Q: What are the target and the starting binder?

A: The target is a DUF538 domain-containing protein from Mesangiospermae, possibly one domain of it: MSTTNKSAADERAGAEIVYGAEECHRQSVELLQELGFPKGVMPLQNLEECGRVRETGFVWMKQKAPYEHFFANTGTRVSYATEVTAYVEKSRMKRMTGIKSRQMFLWVPIAEMSLEEPAASKITFKTPMGIGKSFPVTAFMTDEEKNKYLLEKGN

The starting design is a 71-residue minibinder: SYTVEELKFIAIVVVYELPDEEFEEAFKALYKYVKKMAKEAKGKDKELYRRYKLLLKLMRKLYREKIKAMQ

Co-folded model of the target and the binder:
């Protein structure tokens, strides 16, 4: 009657998978917006495959080569492996793999990011051991998002 | 450059998240850097100097606890 659940290989079972840079970019942006994150927080433009398991929240993003991005608004360089994975839920990504931030001479893994309640004005990033660092959400917005955000705050 | 809070974050990562065989070299390099920054702040920025000194004190405590835990 029931199926056997055995390993991490079953993690992708039932996934919705898309291919190609244009469709993967569209889907990743839509996912970020669904979760409440600014579009610029995952600046991956050359993804070849993305998957999402809606039942568990598991997602993955694949690209042909590692990518390094410099976030000018935080002064932080971040590396993205050829495969990035996470478990997603509203306002939170956890158990993230494949992402590291440069801190002096170290590459420090980022395992979680979340929006702070109640205003969702800050994003907190945590290491595997739960050591956190927070930034304003505006640091990860596109210029278009930032302008819209500031107008809505009643400048 | 790095703020005191960023250096504190990095110190904590070095102590708790690096493999034991990589920890000590990274810690020593970071400690030397923070001592240099404290020396440069001395006589120029009283509050910043104080914050670096507190960070150095914290780093020494973390180091002792890490060495003890490895045995």
């Amino acid at each position: 009657m029931s199926t056997t659940n055995k390993s991490a290989a079953d993690e992708r079972a039932g996934a919705e998978i898309v291919y190609g840079a244009e469709e993967c970019h569209r889907q990743s942006v839509e996912l970020l917006q669904e979760l409440g994150f600014p579009k610029g927080v995952m600046p991956l433009q050359n993804l070849e495959e993305c998957g999402r398991v809606r039942e568990t929240g598991f997602v993955w993003m694949k690209q042909k080569a590692p990518y390094e991005h410099f976030f000018a608004n935080t002064g932080t360089r971040v590396s993205y492996a050829t495969e990035v994975t996470a478990y997603v839920e509203k306002s939170r990504m956890k158990r993230m793999t494949g992402i590291k931030s440069r801190q002096m001479f170290l590459w420090v893994p980022i395992a979680e990011m979340s929006l702070e309640e109640p205003a969702a004005s800050k994003i907190t990033f945590k290491t595997p051991m739960g050591i956190g660092k927070s930034f304003p959400v505006t640091a990860f917005m596109t210029d278009e998002e930032k302008n819209k955000y500031l107008l809505e705050k009643g400048n | 450059s790095y703020t005191v809070e960023e250096l504190k974050f990095i110190a904590i990562v070095v102590v708790y998240e690096l493999p034991d065989e990589e920890f000590e070299e990274a810690f020593k390099a970071l400690y030397k850097y923070v001592k240099k920054m404290a020396k440069e702040a001395k006589g120029k920025d009283k509050e910043l100097y104080r914050r670096y000194k507190l960070l150095l004190k914290l780093m020494r405590k973390l180091y002792r606890e890490k060495i003890k835990a490895m045995q």

All structures and binding effects described here are computed predictions, not laboratory measurements.

Q: Where does the binder sit?

A: Its first two helices cover two stretches of target strand and loop, Gln103 to Val108 and Thr127 to Lys133. Residues numbered above 100 are always the target's, and the others are the binder's. Each trial is compared with the baseline, the best design so far.

Q: What does Ile12Lys + Ala26Ser do?

A: Predicted binding is much stronger, and this becomes the baseline. Position 12 still lies against target Ile131, and position 26 against Phe105. Binder Tyr16 gains contact with Ile131, while Tyr2 loses its hydrogen bond to the Met104 backbone and Ala29 leaves Phe105. These shifts do not readily explain so large a gain, and neither change can be credited alone.

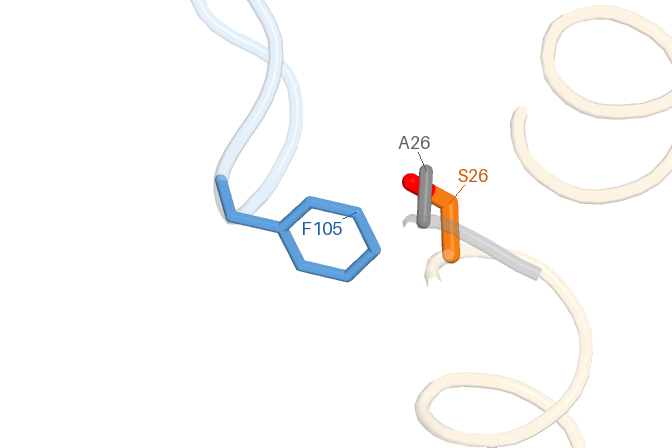
Ala26Ser is shown beside target Phe105, with the old side chain gray, the new one orange and the target blue. Here and below, any dashes link polar atoms that lie close in one sampled model; a bond that most other predictions lack is treated as absent in the text.

Q: What about Glu17Arg + Leu18Tyr?

A: It is far inferior by the score. In the baseline, Glu17 hydrogen-bonds to target Thr127 and the Met129 backbone, while Leu18 touches Leu106. The variant cannot be placed reliably, so its contacts are unknown. Arginine's side chain cannot accept hydrogen bonds as glutamate's does, a plausible cause, though the bulkier tyrosine may contribute.

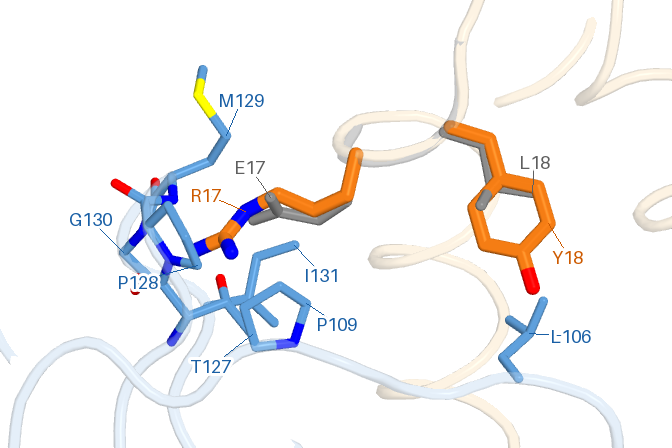
Glu17Arg + Leu18Tyr is overlaid on the baseline pose, near target Leu106, Thr127 and Met129.

Q: How does Tyr33Ile + Leu54Ala fare?

A: It is superior by the score, and both changes are kept. Ile33 rests on target Met104 as tyrosine did, while position 54 has no lasting target contact either way. The binder picks up the Tyr2 bond to the Met104 backbone, a Glu6 salt bridge to Lys133 and Ala29 contact with Phe105. A smaller residue at 33 may let the helices settle better, but its effect is not isolated.

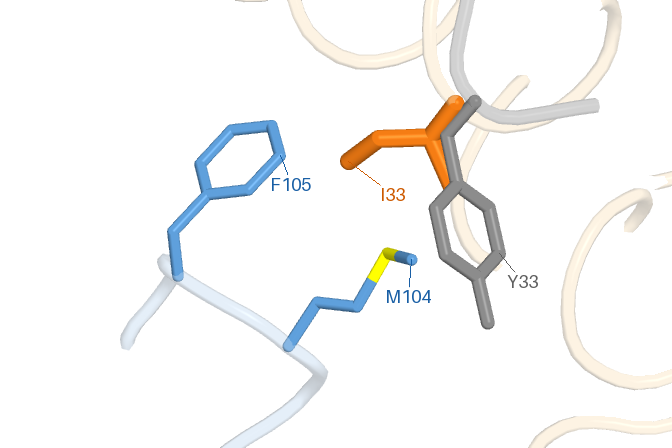
Tyr33Ile is shown with target Met104 and Phe105.

Q: And Glu6Asp?

A: Predicted binding is stronger, so Asp6 joins the baseline. Both acids form a salt bridge from the first helix to target Lys133. Aspartate is one carbon shorter and may hold that pairing with less loss of flexibility, though the contacts themselves show no difference.

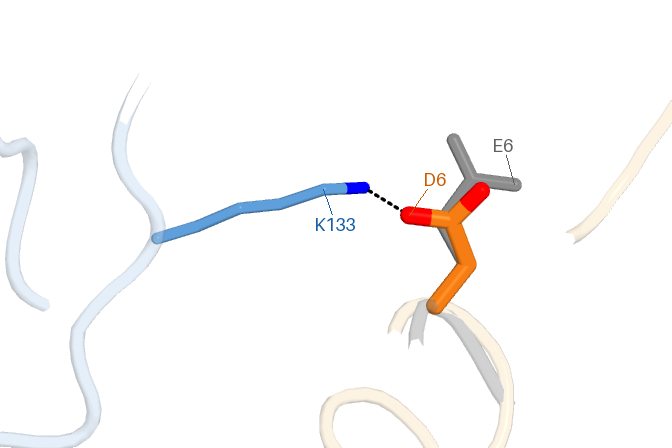
Glu6Asp appears beside target Lys133.

Q: What happens with Phe9His + Ile33Tyr?

A: Predicted binding is much weaker. Phe9 spans target Gln103, Thr127, Ile131, Gly132 and Lys133, whereas histidine reaches only Ile131 and Lys133. Position 33 stays on Met104, and binder Val13 gains contact with Ile131. The smaller, more polar ring probably covers these strands poorly, although restoring Tyr33 may also cost something.

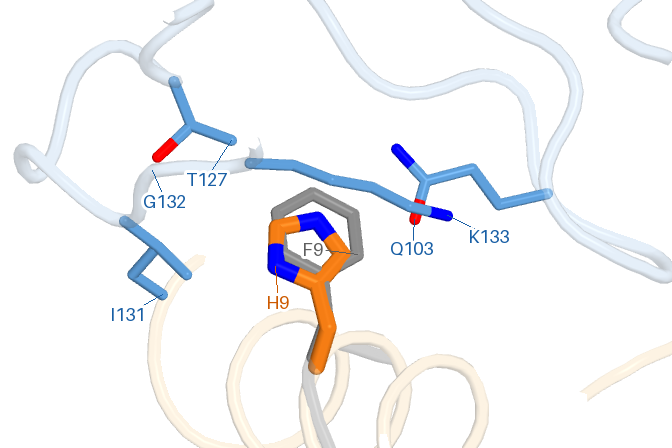
Phe9His is shown among target Gln103, Thr127, Ile131, Gly132 and Lys133.

Q: What does Ala69Lys do?

A: The result is about level by the score, so the baseline stands. Position 69 lies in the third helix, where neither side chain steadily touches the target.

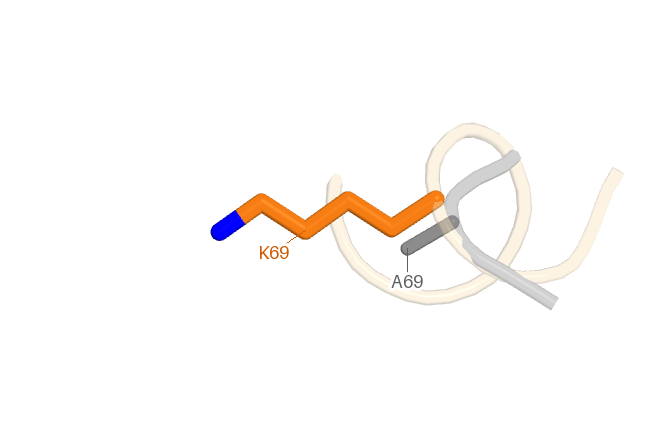
Ala69Lys is shown with no target residue close enough to draw.

Q: How about Tyr2Met + Glu17Phe?

A: This pair is far inferior by the score. Met2, in the opening loop, still touches target Met104 but lacks tyrosine's hydrogen bond to its backbone. Phe17 lies against Pro109, Pro128 and Met129, without glutamate's bonds to Thr127 and the Met129 backbone. Nonpolar contact seems a poor substitute for these hydrogen bonds, though the loss cannot be divided between the changes.

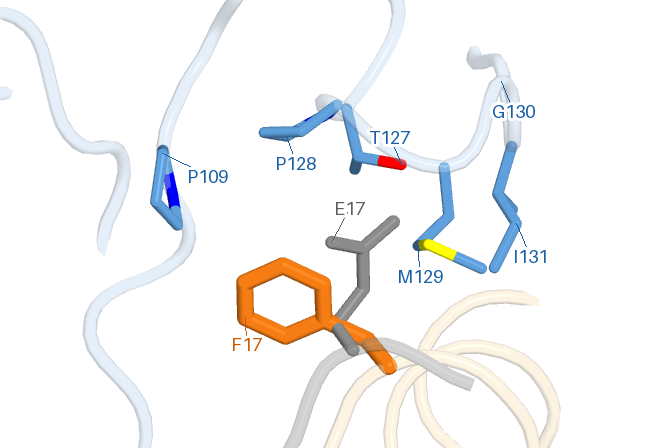
Glu17Phe is shown near target Pro109, Thr127, Pro128 and Met129.

Q: And Lys12Leu?

A: Predicted binding is essentially unchanged, and Lys12 stays. Leucine meets target Ile131 as lysine does, and binder Leu30 adds contact with Phe105. This suggests that the positive charge at 12 matters little.

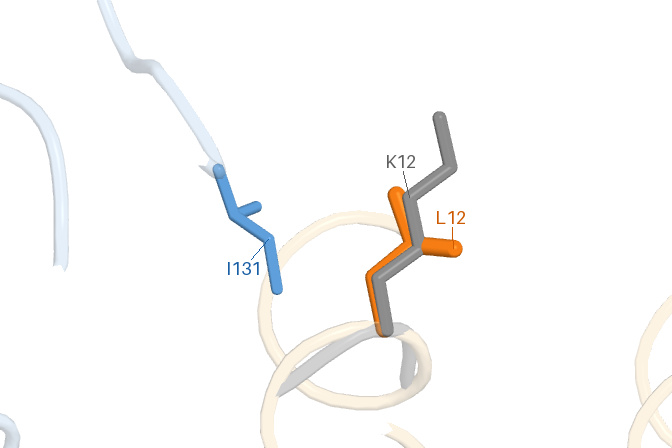
Lys12Leu appears beside target Ile131.

Q: What comes of Val13Met + Glu17Val?

A: Predicted binding is far weaker. The baseline has Val13 against target Val108 and Glu17 bonded to Thr127 and Met129, but the variant has no dependable placement to compare. Valine's side chain cannot make those bonds, and methionine might crowd Val108, so either could be responsible.

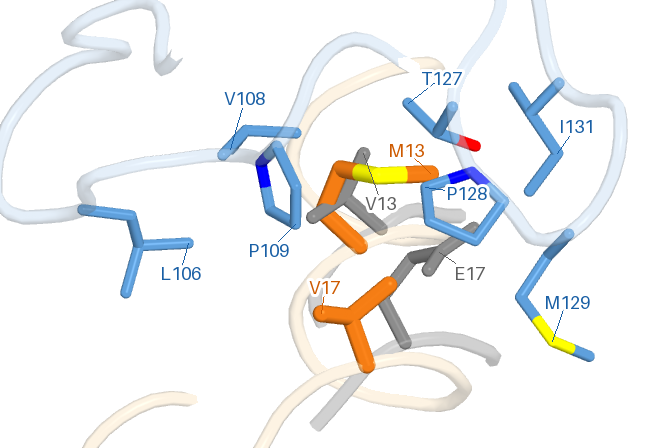
Val13Met + Glu17Val is shown near target Val108, Thr127 and Met129.

Q: How does Tyr2Leu + Phe9Thr fare?

A: By the score, it is far inferior. Leu2 keeps contact with target Met104 but loses the backbone hydrogen bond. Thr9 retains only Ile131 from phenylalanine's broad footprint, while binder Leu30 gains Phe105. As with histidine, reduced coverage at 9 is a likely cause, again mixed with a second change.

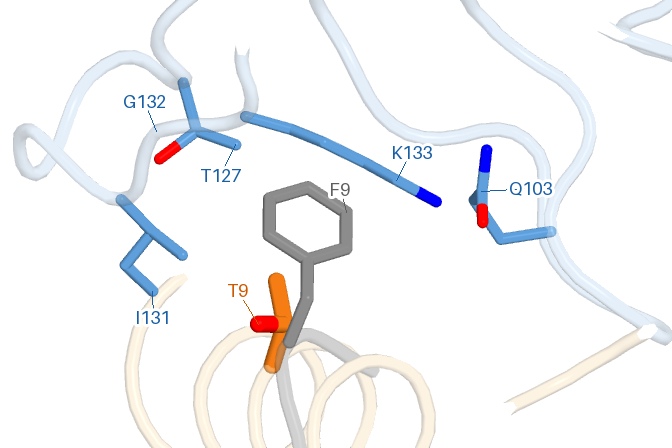
Phe9Thr is shown among target Gln103, Thr127, Ile131, Gly132 and Lys133.

Q: What about Ile10Gln?

A: Predicted binding is much weaker. Glutamine keeps isoleucine's contacts with target Gln103 and Met104, and even adds a hydrogen bond to the Gln103 backbone. However, binder Tyr2 loses its bond to Met104, and Phe9 loses Thr127. A polar group here appears to unsettle its neighbours, so a new hydrogen bond need not be a net gain.

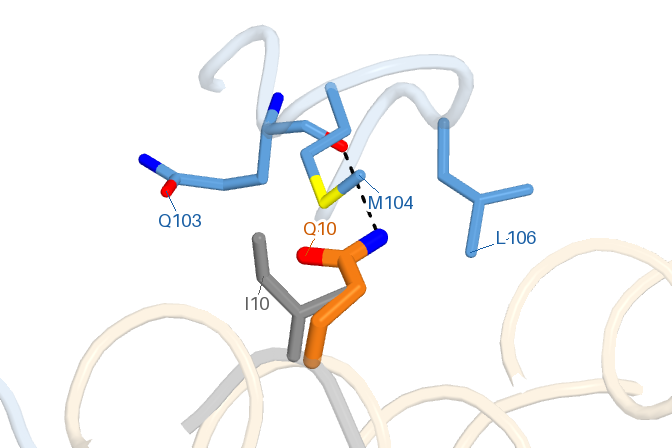
Ile10Gln is shown with target Gln103, Met104 and Leu106.

Q: And Glu21Asp + Ala69Lys?

A: The pair is comparable to the baseline by the score and is not kept. Neither position holds a steady target contact before or after, which probably explains the tolerance.

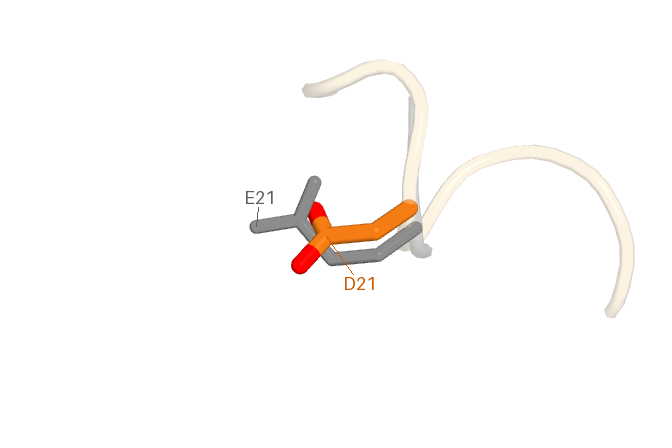
Glu21Asp is shown with no target residue near enough to draw.

Q: What does Ile10Val + Glu17Ile do?

A: It is far inferior by the score. Val10 keeps target Met104 but no longer reaches Gln103. Ile17 touches Thr127, giving up glutamate's hydrogen bonds and its contact with Met129 and Ile131. Binder Leu30 gains Phe105, which apparently cannot offset the shorter reach at 10 and the missing carboxylate at 17.

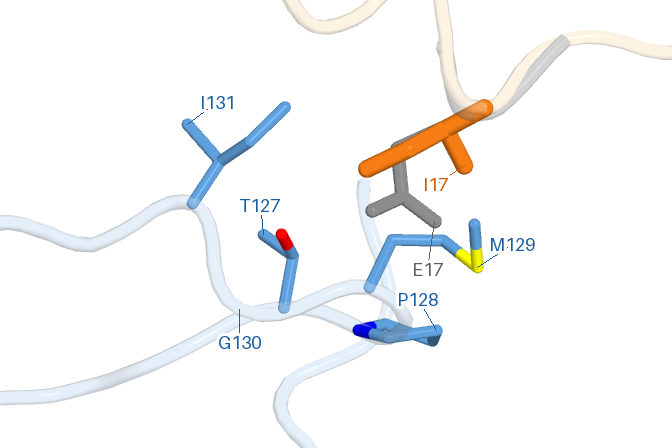
Glu17Ile is shown near target Thr127, Met129 and Ile131.

Q: What happens with Phe9His + Ile10Asn?

A: Predicted binding is far weaker. In the baseline, these neighbours both touch target Gln103 and together link Met104 to the Ile131 strand. The variant's position is too uncertain to assign contacts. Making both residues more polar plausibly removes the hydrophobic centre of the interface.

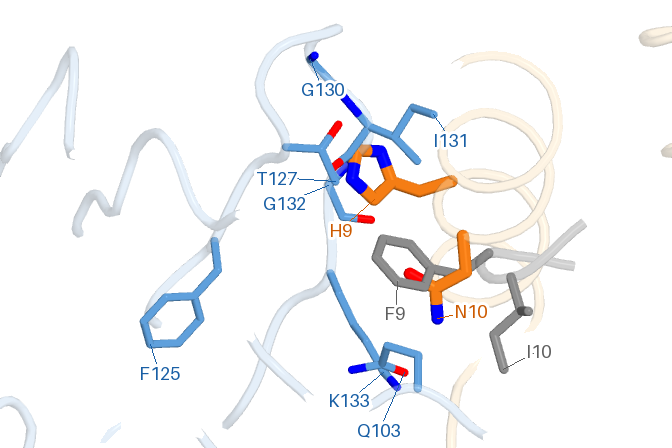
Phe9His + Ile10Asn is overlaid on the baseline pose, near target Gln103, Thr127, Ile131 and Lys133.

Q: How about Lys12Leu + Ser26Ala?

A: Predicted binding is about the same, and the baseline stays. Leu12 keeps the contact with target Ile131, while Ala26 only grazes Phe105, which serine rests against. Neither Lys12 nor Ser26 therefore seems essential in this background. The first trial's gain might reflect removing isoleucine, whose branching near the backbone suits helices less well, but no trial isolates that.

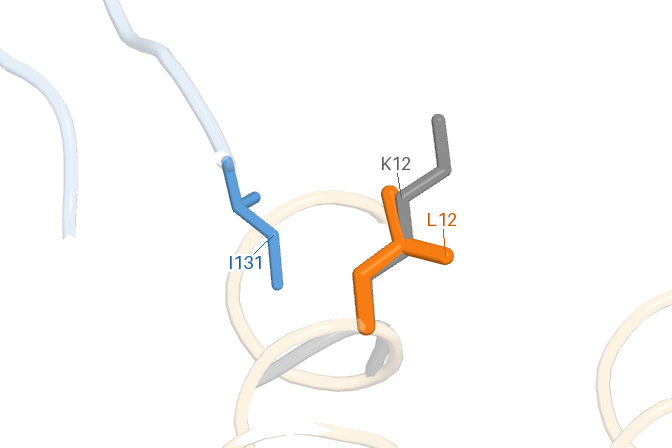
Lys12Leu is shown next to target Ile131.

Q: And Val4Ile?

A: It is roughly equal by the score and is not carried forward. Although position 4 belongs to the first helix, neither residue there makes lasting contact with the target.

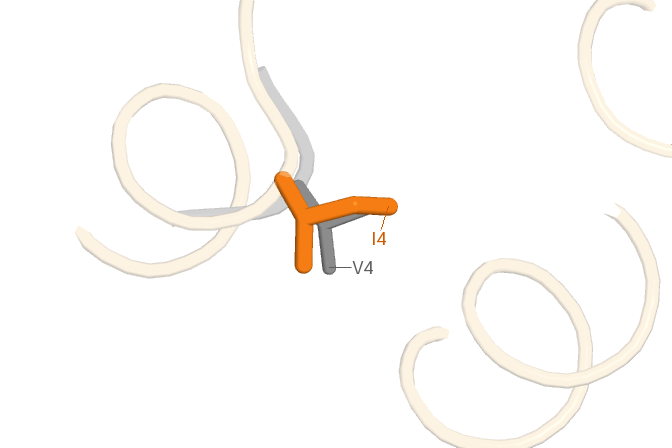
Val4Ile is shown with no target residue within drawing range.

Q: Which design is best overall?

A: It carries Glu6Asp + Ile12Lys + Ala26Ser + Tyr33Ile + Leu54Ala. Its predicted binding is much stronger than the starting design's, and its interface is modelled with confidence.

Its sequence is: SYTVEDLKFIAKVVVYELPDEEFEESFKALYKIVKKMAKEAKGKDKELYRRYKALLKLMRKLYREKIKAMQ

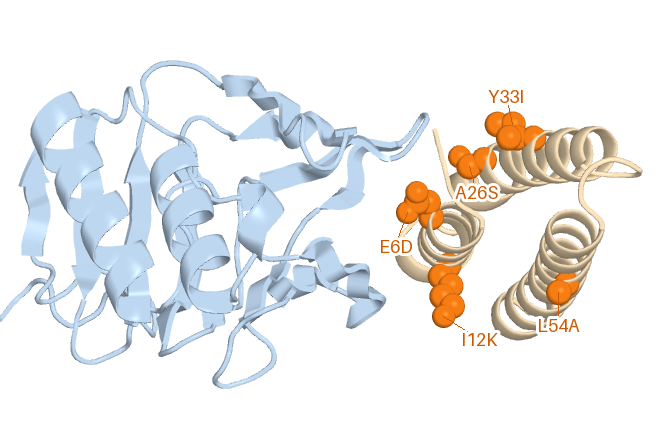
The whole final complex shows the target in pale blue and the binder in pale orange, with side chains that differ from the start as orange spheres.

Q: What does this target want from a binder?

A: The predictions favor a hydrophobic centre on the first helix: a large aromatic Phe9 across the target strands, and a nonpolar Ile10 against Gln103 and Met104. Around it they favor polar anchors, with Glu17 bonding to Thr127 and the Met129 backbone, Tyr2 bonding to the Met104 backbone, and the shorter acid, Asp6, pairing with Lys133. The second helix covers Met104 and Phe105, with a compact hydrophobic residue at 33 apparently suitable. Position 12 accepts lysine or leucine against Ile131, and the changes tried at 4, 21 and 69 matter little.

The predictions disfavor smaller or more polar residues at 9, polar residues at 10, and losing the hydrogen-bonding groups at 2 and 17. The evidence is most direct at 6 and 10, which are changed singly, while the preferences at 2, 9, 17 and 33 are inferred from paired changes.